# Editing a nanobody against a response regulator receiver protein

The target is a response regulator receiver protein, of the kind used in two-component signalling, and the sequence shown may be just one domain of it.

Target sequence: MAKILLVEDNEMNRDMLSRRLMRRGYEVSIAIDGESGLALVGTEKPDLILMDMSLPILDGWEVTRRLKANPLTQRIPVIALTAHAMSSDRDKAMEAGCDDYDTKPVELPRLLEKIEALLTMSASPSGEV

The binder is a 122-residue nanobody, numbered sequentially rather than by an antibody scheme.

Starting sequence: QVQLQESGGGSVQAGGSLTLSCAASGYPVSKLSMGWFRQAPGKENEGVAAINAYNGITTYADSVKGRFTISRDNAKDTVYLRMNSLKPEDTAIYYCASYLTDFRTGRPRLYWGQGTQVTVSS

Predicted starting complex, target first:
Amino acid sequence: MAKILLVEDNEMNRDMLSRRLMRRGYEVSIAIDGESGLALVGTEKPDLILMDMSLPILDGWEVTRRLKANPLTQRIPVIALTAHAMSSDRDKAMEAGCDDYDTKPVELPRLLEKIEALLTMSASPSGEV
Amino acid sequence: QVQLQESGGGSVQAGGSLTLSCAASGYPVSKLSMGWFRQAPGKENEGVAAINAYNGITTYADSVKGRFTISRDNAKDTVYLRMNSLKPEDTAIYYCASYLTDFRTGRPRLYWGQGTQVTVSS
């Protein structure tokens, strides 16, 4: 089953979303800030990353740029989670190298469609199994 | 509506090379994330290579790294898969796929070509 890394600093958002994803059969790892998110990508080797862009200190845009600049992690799909569906946030997500975006509060059916589509397009980023 | 047309498949001896093309219509290739997939007889569909819409970052399956190269020509709305050092296990039907998020609805759209056969004989 696919492994998802959720990077989110808000406890309520983390708990709610991770539980809903786990109920759908995903394995979910959680990072509460950008630095721990970067570290966990290496150890957890997720198939997809849900990245809150409003992270304190090291924001999700910068984390994504670093992931996409690193050949070992660049192929992992990243979905940006943004507070607003403004065209500027979409453009920022795409410029940072995100594979897609969605808005908060999360509409789970739409997010699941994006997760499955991106996992289909992925060239097997965790292919160790 | 995006339409994808693959070409360039055929038969080749092991160690040989082929270049596949995927012509897109209905949307600019510069705004599409594109990928190549393959399915060998009796096997599951496997992602081979992909290129991101805006930043052009390419990704590859471990089985093809160093041998295959994905590229795009935005002026011709075409994505290529250059396959070198071909092996019999590369024999498969190769499919081009594109991914687009409809910015009005936020819903994903995934488009597939019809496939092109690649056969690598020993």

The site spans helices, strands and loops. The binder's CDR2 lies near target Lys68, Gln74, Arg75 and Met94. Its CDR3 meets target Asp100 and the helix running through Glu113, Lys114, Ala117 and Met121.

Nothing here comes from experiment: structures and binding effects alike are computed predictions. Each variant is built on, and compared with, the best design so far, called the parent.

## Asn52→Gly/Arg107→Thr

Asn52→Gly/Arg107→Thr seems, by prediction, to hurt binding. In the parent, CDR2's Asn52 only grazes target Gly97, Cys98 and Asp99, while CDR3's Arg107 forms a salt bridge with target Glu113. The variant cannot be placed reliably. Threonine cannot supply that charge, a plausible cost, though glycine may contribute too.

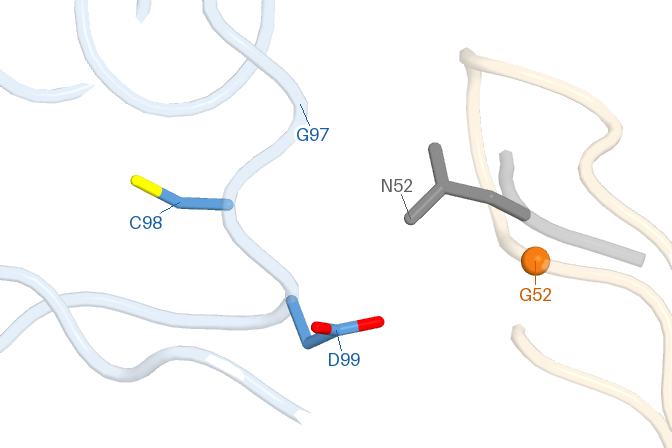
Asn52→Gly beside target Gly97, Cys98 and Asp99, with the old side chain gray, the new one orange and target residues blue. These views use one predicted model apiece and draw its polar contacts as dashes; the text follows the consensus of the predictions, so the two can differ.

## Thr105→Val/Pro108→Glu

The model suggests that Thr105→Val/Pro108→Glu lowers affinity, and it finds no dependable pose. Both positions are in CDR3, where Thr105 brushes target Arg110 and Pro108 rests against target Glu113 and Lys114. Glutamate might loosen the loop and repel Glu113, but its effect cannot be separated from valine's.

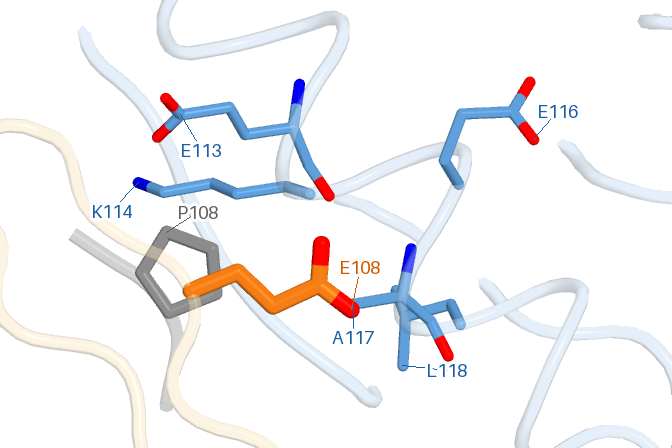
Pro108→Glu laid onto the parent's pose, near target Glu113 and Lys114.

## Ala97→Pro/Pro108→Ile

With Ala97→Pro/Pro108→Ile, the binder is predicted to hold the target less firmly. Ala97, at the base of CDR3, touches target Met121 in the parent. The variant's position is uncertain. Adding one proline and removing another changes backbone constraints at both ends of the loop, which could disturb its shape.

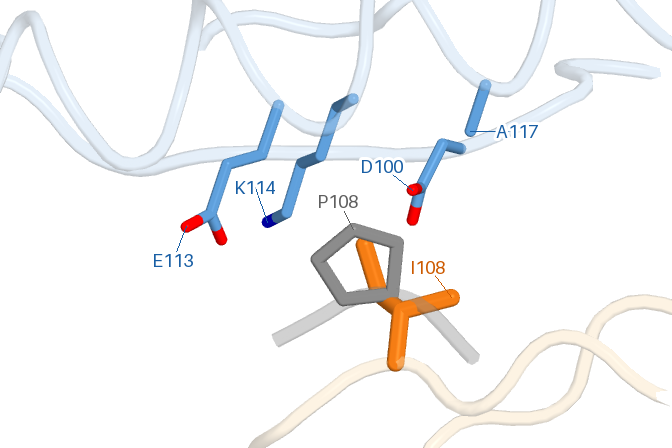
Pro108→Ile laid onto the parent's pose, near target Glu113, Lys114 and Ala117.

## Ile57→Gln

Predicted binding weakens with Ile57→Gln, and no convincing complex emerges. In CDR2, Ile57 lies against target Lys68 and Gln74. Both are polar at their tips but have hydrocarbon stems, which may suit isoleucine better than a flexible amide.

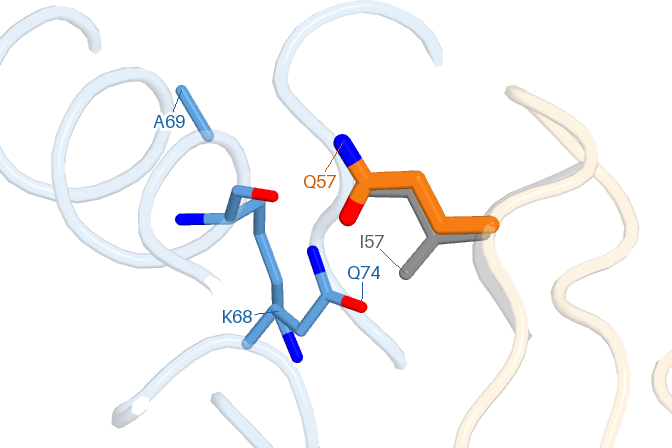
Ile57→Gln laid onto the parent's pose, near target Lys68 and Gln74.

## Thr58→Glu/Pro108→Glu

The model suggests that Thr58→Glu/Pro108→Glu leaves affinity lower than before. CDR2's Thr58 only skims target Gln74, so it has little direct contact to lose, whereas Pro108 sits on the target helix. Losing that proline is again a suspect, but two edits and an unresolved pose leave the cause open.

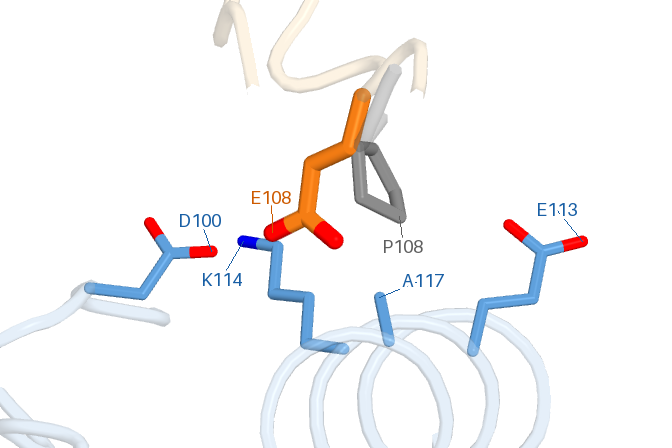
Pro108→Glu laid onto the parent's pose, near target Asp100, Glu113 and Lys114.

## Asn52→Leu

With Asn52→Leu, the binder's computed grip is weaker and its placement unclear. Asparagine makes only marginal contact here, but its neighbours include target Asp99. Leucine cannot hydrogen-bond through its side chain and may fit poorly beside that carboxylate.

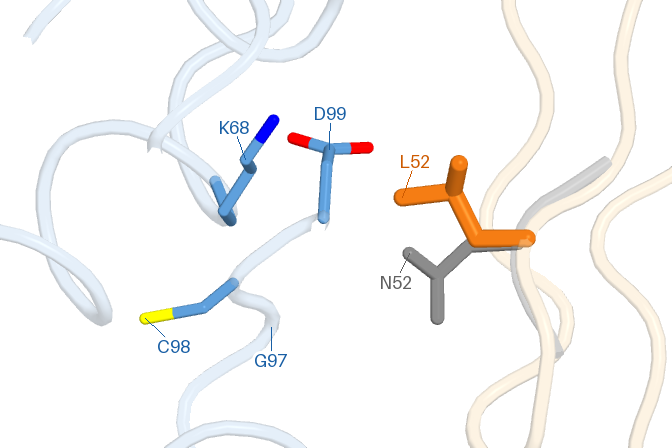
Asn52→Leu laid onto the parent's pose, near target Gly97, Cys98 and Asp99.

## Tyr54→Gln

Tyr54→Gln appears to hurt predicted binding, leaving no trustworthy pose. The parent's Tyr54, in CDR2, leans on target Met94. Aromatic rings pair well with methionine, and glutamine probably offers too little flat, nonpolar surface to substitute.

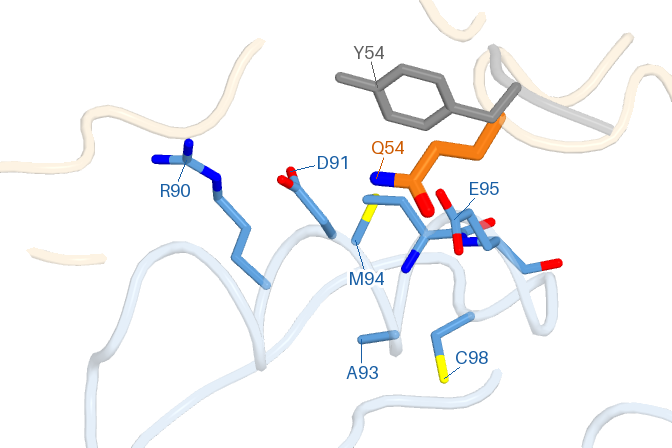
Tyr54→Gln laid onto the parent's pose, near target Arg90 and Met94.

## Phe103→Gln/Pro108→Trp

The model suggests that Phe103→Gln/Pro108→Trp reduces affinity, and it cannot settle on a complex. CDR3's Phe103 lightly touches target Arg90 and Tyr101. Removing its ring could alter the loop, while tryptophan may crowd the spot where Pro108 meets target Glu113 and Lys114.

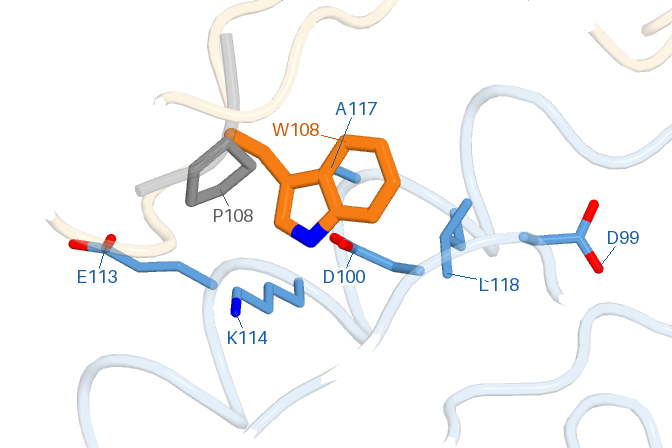
Pro108→Trp laid onto the parent's pose, near target Glu113, Lys114 and Ala117.

## Ile57→Ser/Thr101→Arg

With Ile57→Ser/Thr101→Arg, the binder is expected to hold less firmly, and its pose is unreliable. Serine removes much of the surface that meets target Lys68 and Gln74. In CDR3, Thr101 hydrogen-bonds to target Asp100; arginine complements that charge but may be too long. Either edit could be responsible.

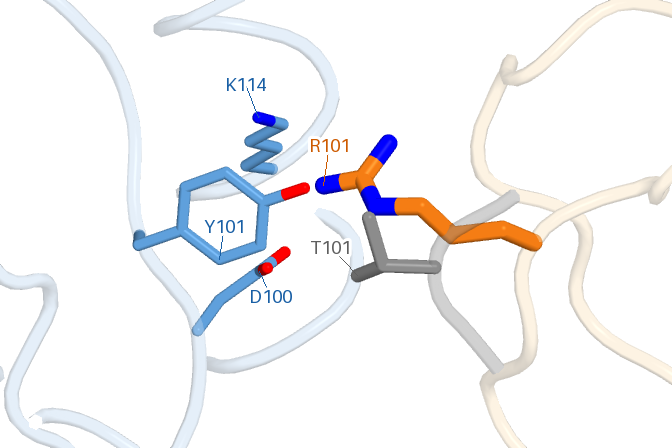
Thr101→Arg laid onto the parent's pose, near target Asp100, Tyr101 and Lys114.

## Asn55→Ser/Tyr99→Ser

Asn55→Ser/Tyr99→Ser is predicted to impair binding, with no well-defined complex. CDR2's Asn55 merely grazes target Gly97. CDR3's Tyr99, by contrast, hydrogen-bonds to target Asp100 and nestles against it and target Ala117, Leu118 and Met121. Losing this ring is the likelier cause, since serine lacks its reach and bulk.

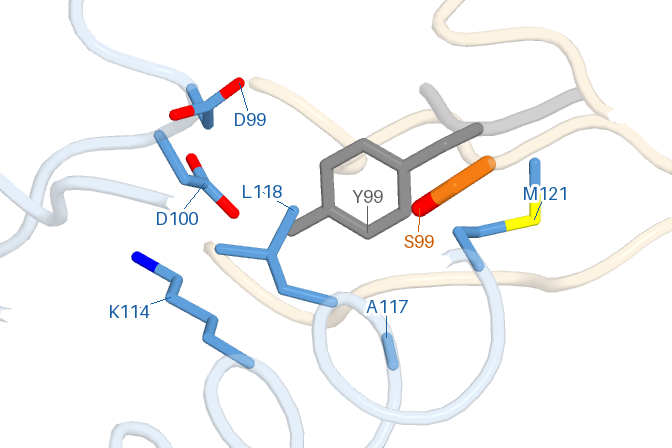
Tyr99→Ser among target Asp100, Ala117, Leu118 and Met121.

## Asn52→Arg

The model suggests that Asn52→Arg leaves affinity higher than before. Where asparagine hardly reaches the target, arginine forms a salt bridge with target Asp99, hydrogen-bonds to the backbone of target Arg75 and lies against both. These gains apparently outweigh the nearby positive charge of target Lys68. Since leucine fares worse here, length and charge probably matter more than nonpolar bulk. This variant becomes the parent.

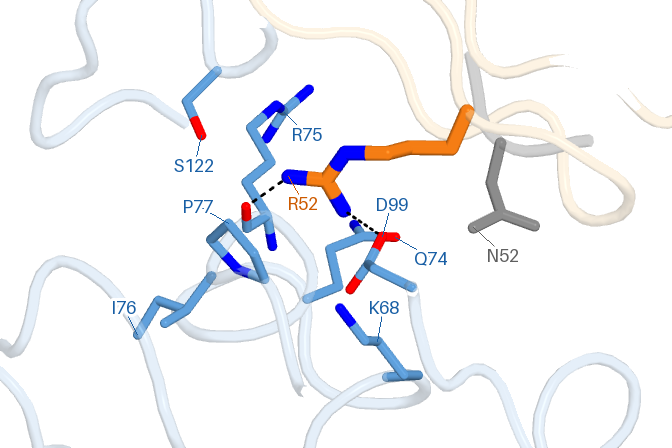
Asn52→Arg among target Lys68, Arg75 and Asp99.

## Tyr54→Glu/Thr59→Glu

With Tyr54→Glu/Thr59→Glu, the predicted hold is far weaker and the pose is in doubt. In this parent, Tyr54 covers target Met94 and also hydrogen-bonds to target Arg90, while CDR2's Thr59 touches target Arg75. Placing acids near arginines looks attractive, but may not repay the lost ring, as the earlier glutamine at 54 hints.

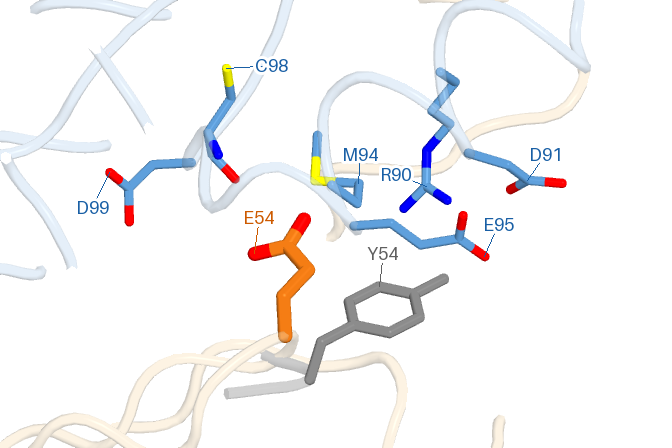
Tyr54→Glu laid onto the parent's pose, near target Arg90 and Met94.

## Tyr99→Trp/Leu100→Arg

Tyr99→Trp/Leu100→Arg seems to hurt computed binding severely, and no credible pose remains. Tryptophan is aromatic but larger than tyrosine, and lacks its hydroxyl for bonding to target Asp100. The binder's neighbouring Leu100 brushes target Arg90, so arginine there could add repulsion. Their shares cannot be separated.

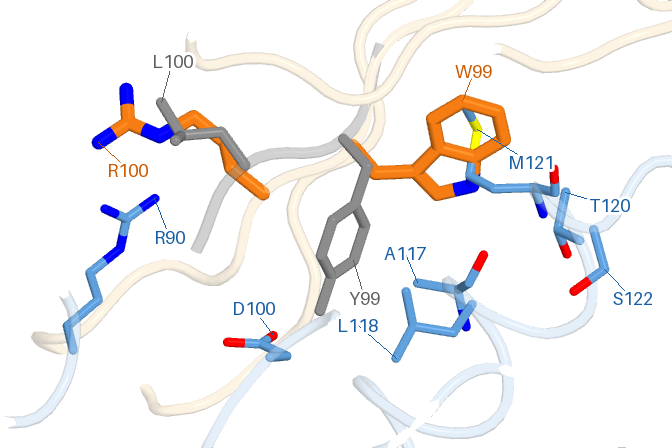
Tyr99→Trp/Leu100→Arg laid onto the parent's pose, near target Arg90, Asp100 and Met121.

## Tyr99→Ile

The model suggests that Tyr99→Ile leaves affinity much lower, with no clear placement. This edit isolates the position. Isoleucine is nonpolar, like target Ala117, Leu118 and Met121, but has neither ring nor hydroxyl. Together with the serine and tryptophan variants, it implies a need for tyrosine's particular shape and its bond to target Asp100.

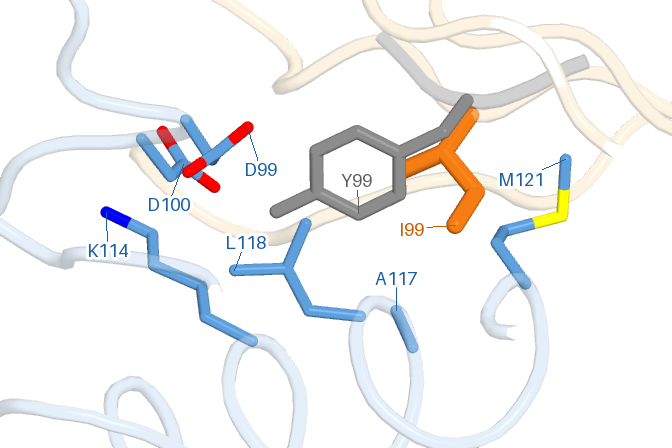
Tyr99→Ile among target Asp100, Ala117, Leu118 and Met121.

## Arg52→Val/Pro108→Tyr

With Arg52→Val/Pro108→Tyr, the binder is predicted to hold far less firmly and cannot be positioned with confidence. Valine cannot reproduce arginine's bonds to target Asp99 and Arg75, which probably explains part of the drop. Replacing Pro108 beside target Glu113 and Lys114 may add to it.

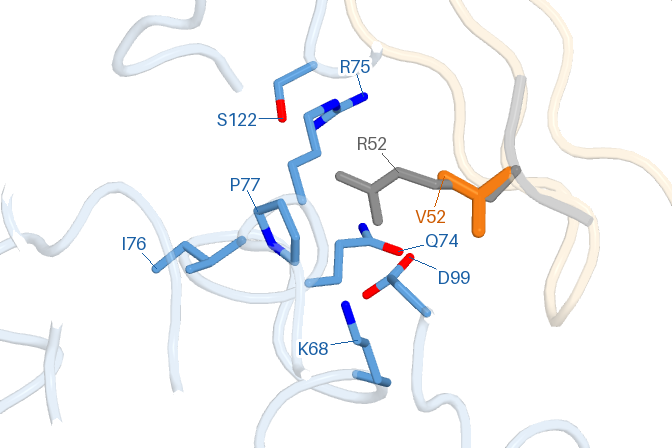
Arg52→Val laid onto the parent's pose, near target Lys68, Arg75 and Asp99.

## Ser33→Leu/Gly106→Leu

Ser33→Leu/Gly106→Leu appears to help predicted binding greatly. In CDR1, Ser33 scarcely reaches target Met121, whereas leucine settles against it. In CDR3, Leu106 keeps glycine's backbone hydrogen bond to target Lys114 and adds contact with target Ala85, Tyr101 and Arg110. The binder's Thr101 now also meets target Tyr101. Both leucines plausibly cover unused nonpolar surface, so neither takes sole credit. They join Arg52 in the new parent.

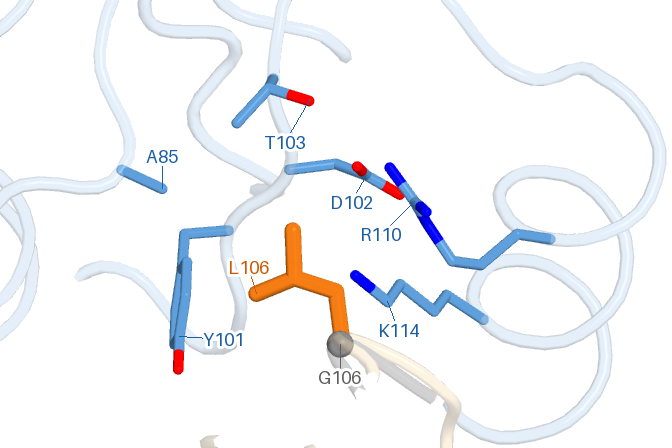
Gly106→Leu among target Ala85, Tyr101, Arg110 and Lys114.

## Ser98→Arg/Leu106→Lys

The model suggests that Ser98→Arg/Leu106→Lys lowers affinity sharply. CDR3's Ser98 grazes target Met121, but arginine finds no lasting partner. Lys106 retains the backbone bond to target Lys114 and contact with target Arg110, yet loses target Ala85 and Tyr101. The binder's Thr101 also parts from that tyrosine. A positive side chain probably suits this nonpolar patch with basic neighbours poorly, though Arg98 may share the blame.

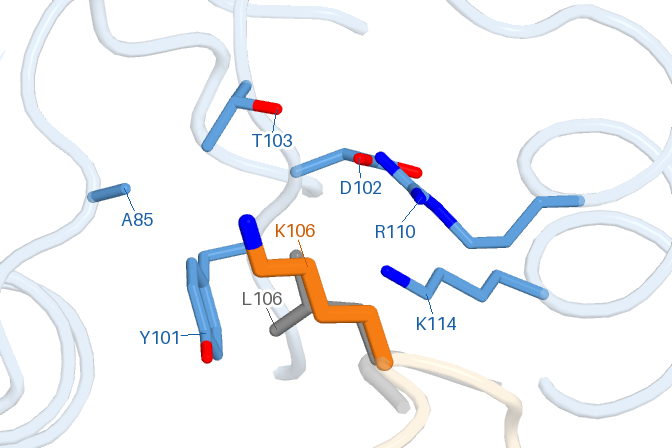
Leu106→Lys among target Ala85, Tyr101, Arg110 and Lys114.

## Thr59→Met

With Thr59→Met, the binder's modelled hold is weaker. Methionine keeps threonine's contact with target Arg75 and extends to target Ser122. The contacts do not explain the decline, and they show that touching more of the target need not improve a prediction.

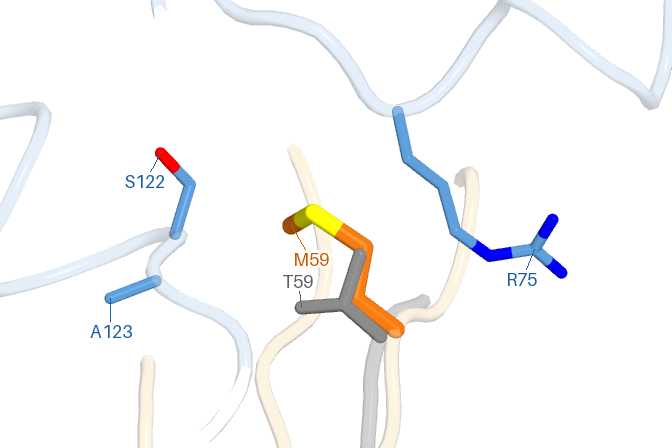
Thr59→Met near target Arg75, Ser122 and Ala123.

## The resulting design

The best design carries Ser33→Leu/Asn52→Arg/Gly106→Leu. It is predicted to bind far better than the starting nanobody, with moderate confidence in the modelled interface.

Final sequence: QVQLQESGGGSVQAGGSLTLSCAASGYPVSKLLMGWFRQAPGKENEGVAAIRAYNGITTYADSVKGRFTISRDNAKDTVYLRMNSLKPEDTAIYYCASYLTDFRTLRPRLYWGQGTQVTVSS

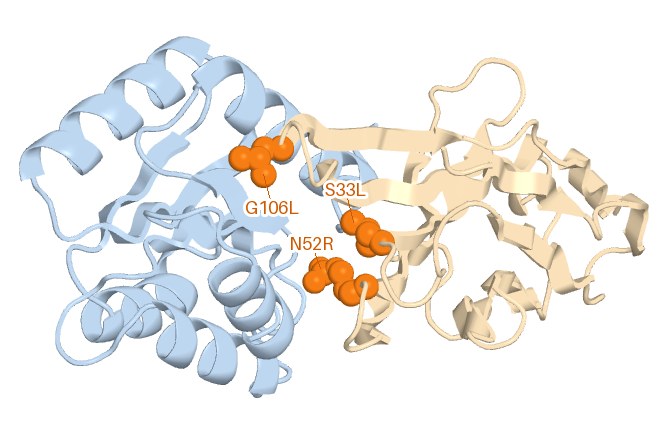
The final complex, with the target pale blue, the binder pale orange and side chains that differ from the start as orange spheres.

## What this target wants from a binder

The predictions favor nonpolar coverage of target Met121, supplied by the binder's Leu33, Phe37, Ala97, Tyr99 and Leu110. Tyrosine suits position 99 especially well, probably because it also bonds to target Asp100, as the binder's Thr101 does. Leucine at 106 covers target Ala85 and Tyr101, although its benefit is seen only together with Leu33.

In CDR2, they favor arginine at 52 to reach target Asp99 and the Arg75 backbone, an aromatic ring at 54 against target Met94, isoleucine at 57 and a compact threonine at 59. In CDR3, they support keeping Arg107 opposite target Glu113 and Pro108 against the helix, though these two are only ever changed alongside other edits.

They disfavor small or aliphatic residues at 52, polar replacements at 54 and 57, methionine at 59 and all the substitutes tried for Tyr99. They also discourage adding charge simply because an opposite charge is nearby, particularly where doing so sacrifices a close-fitting side chain.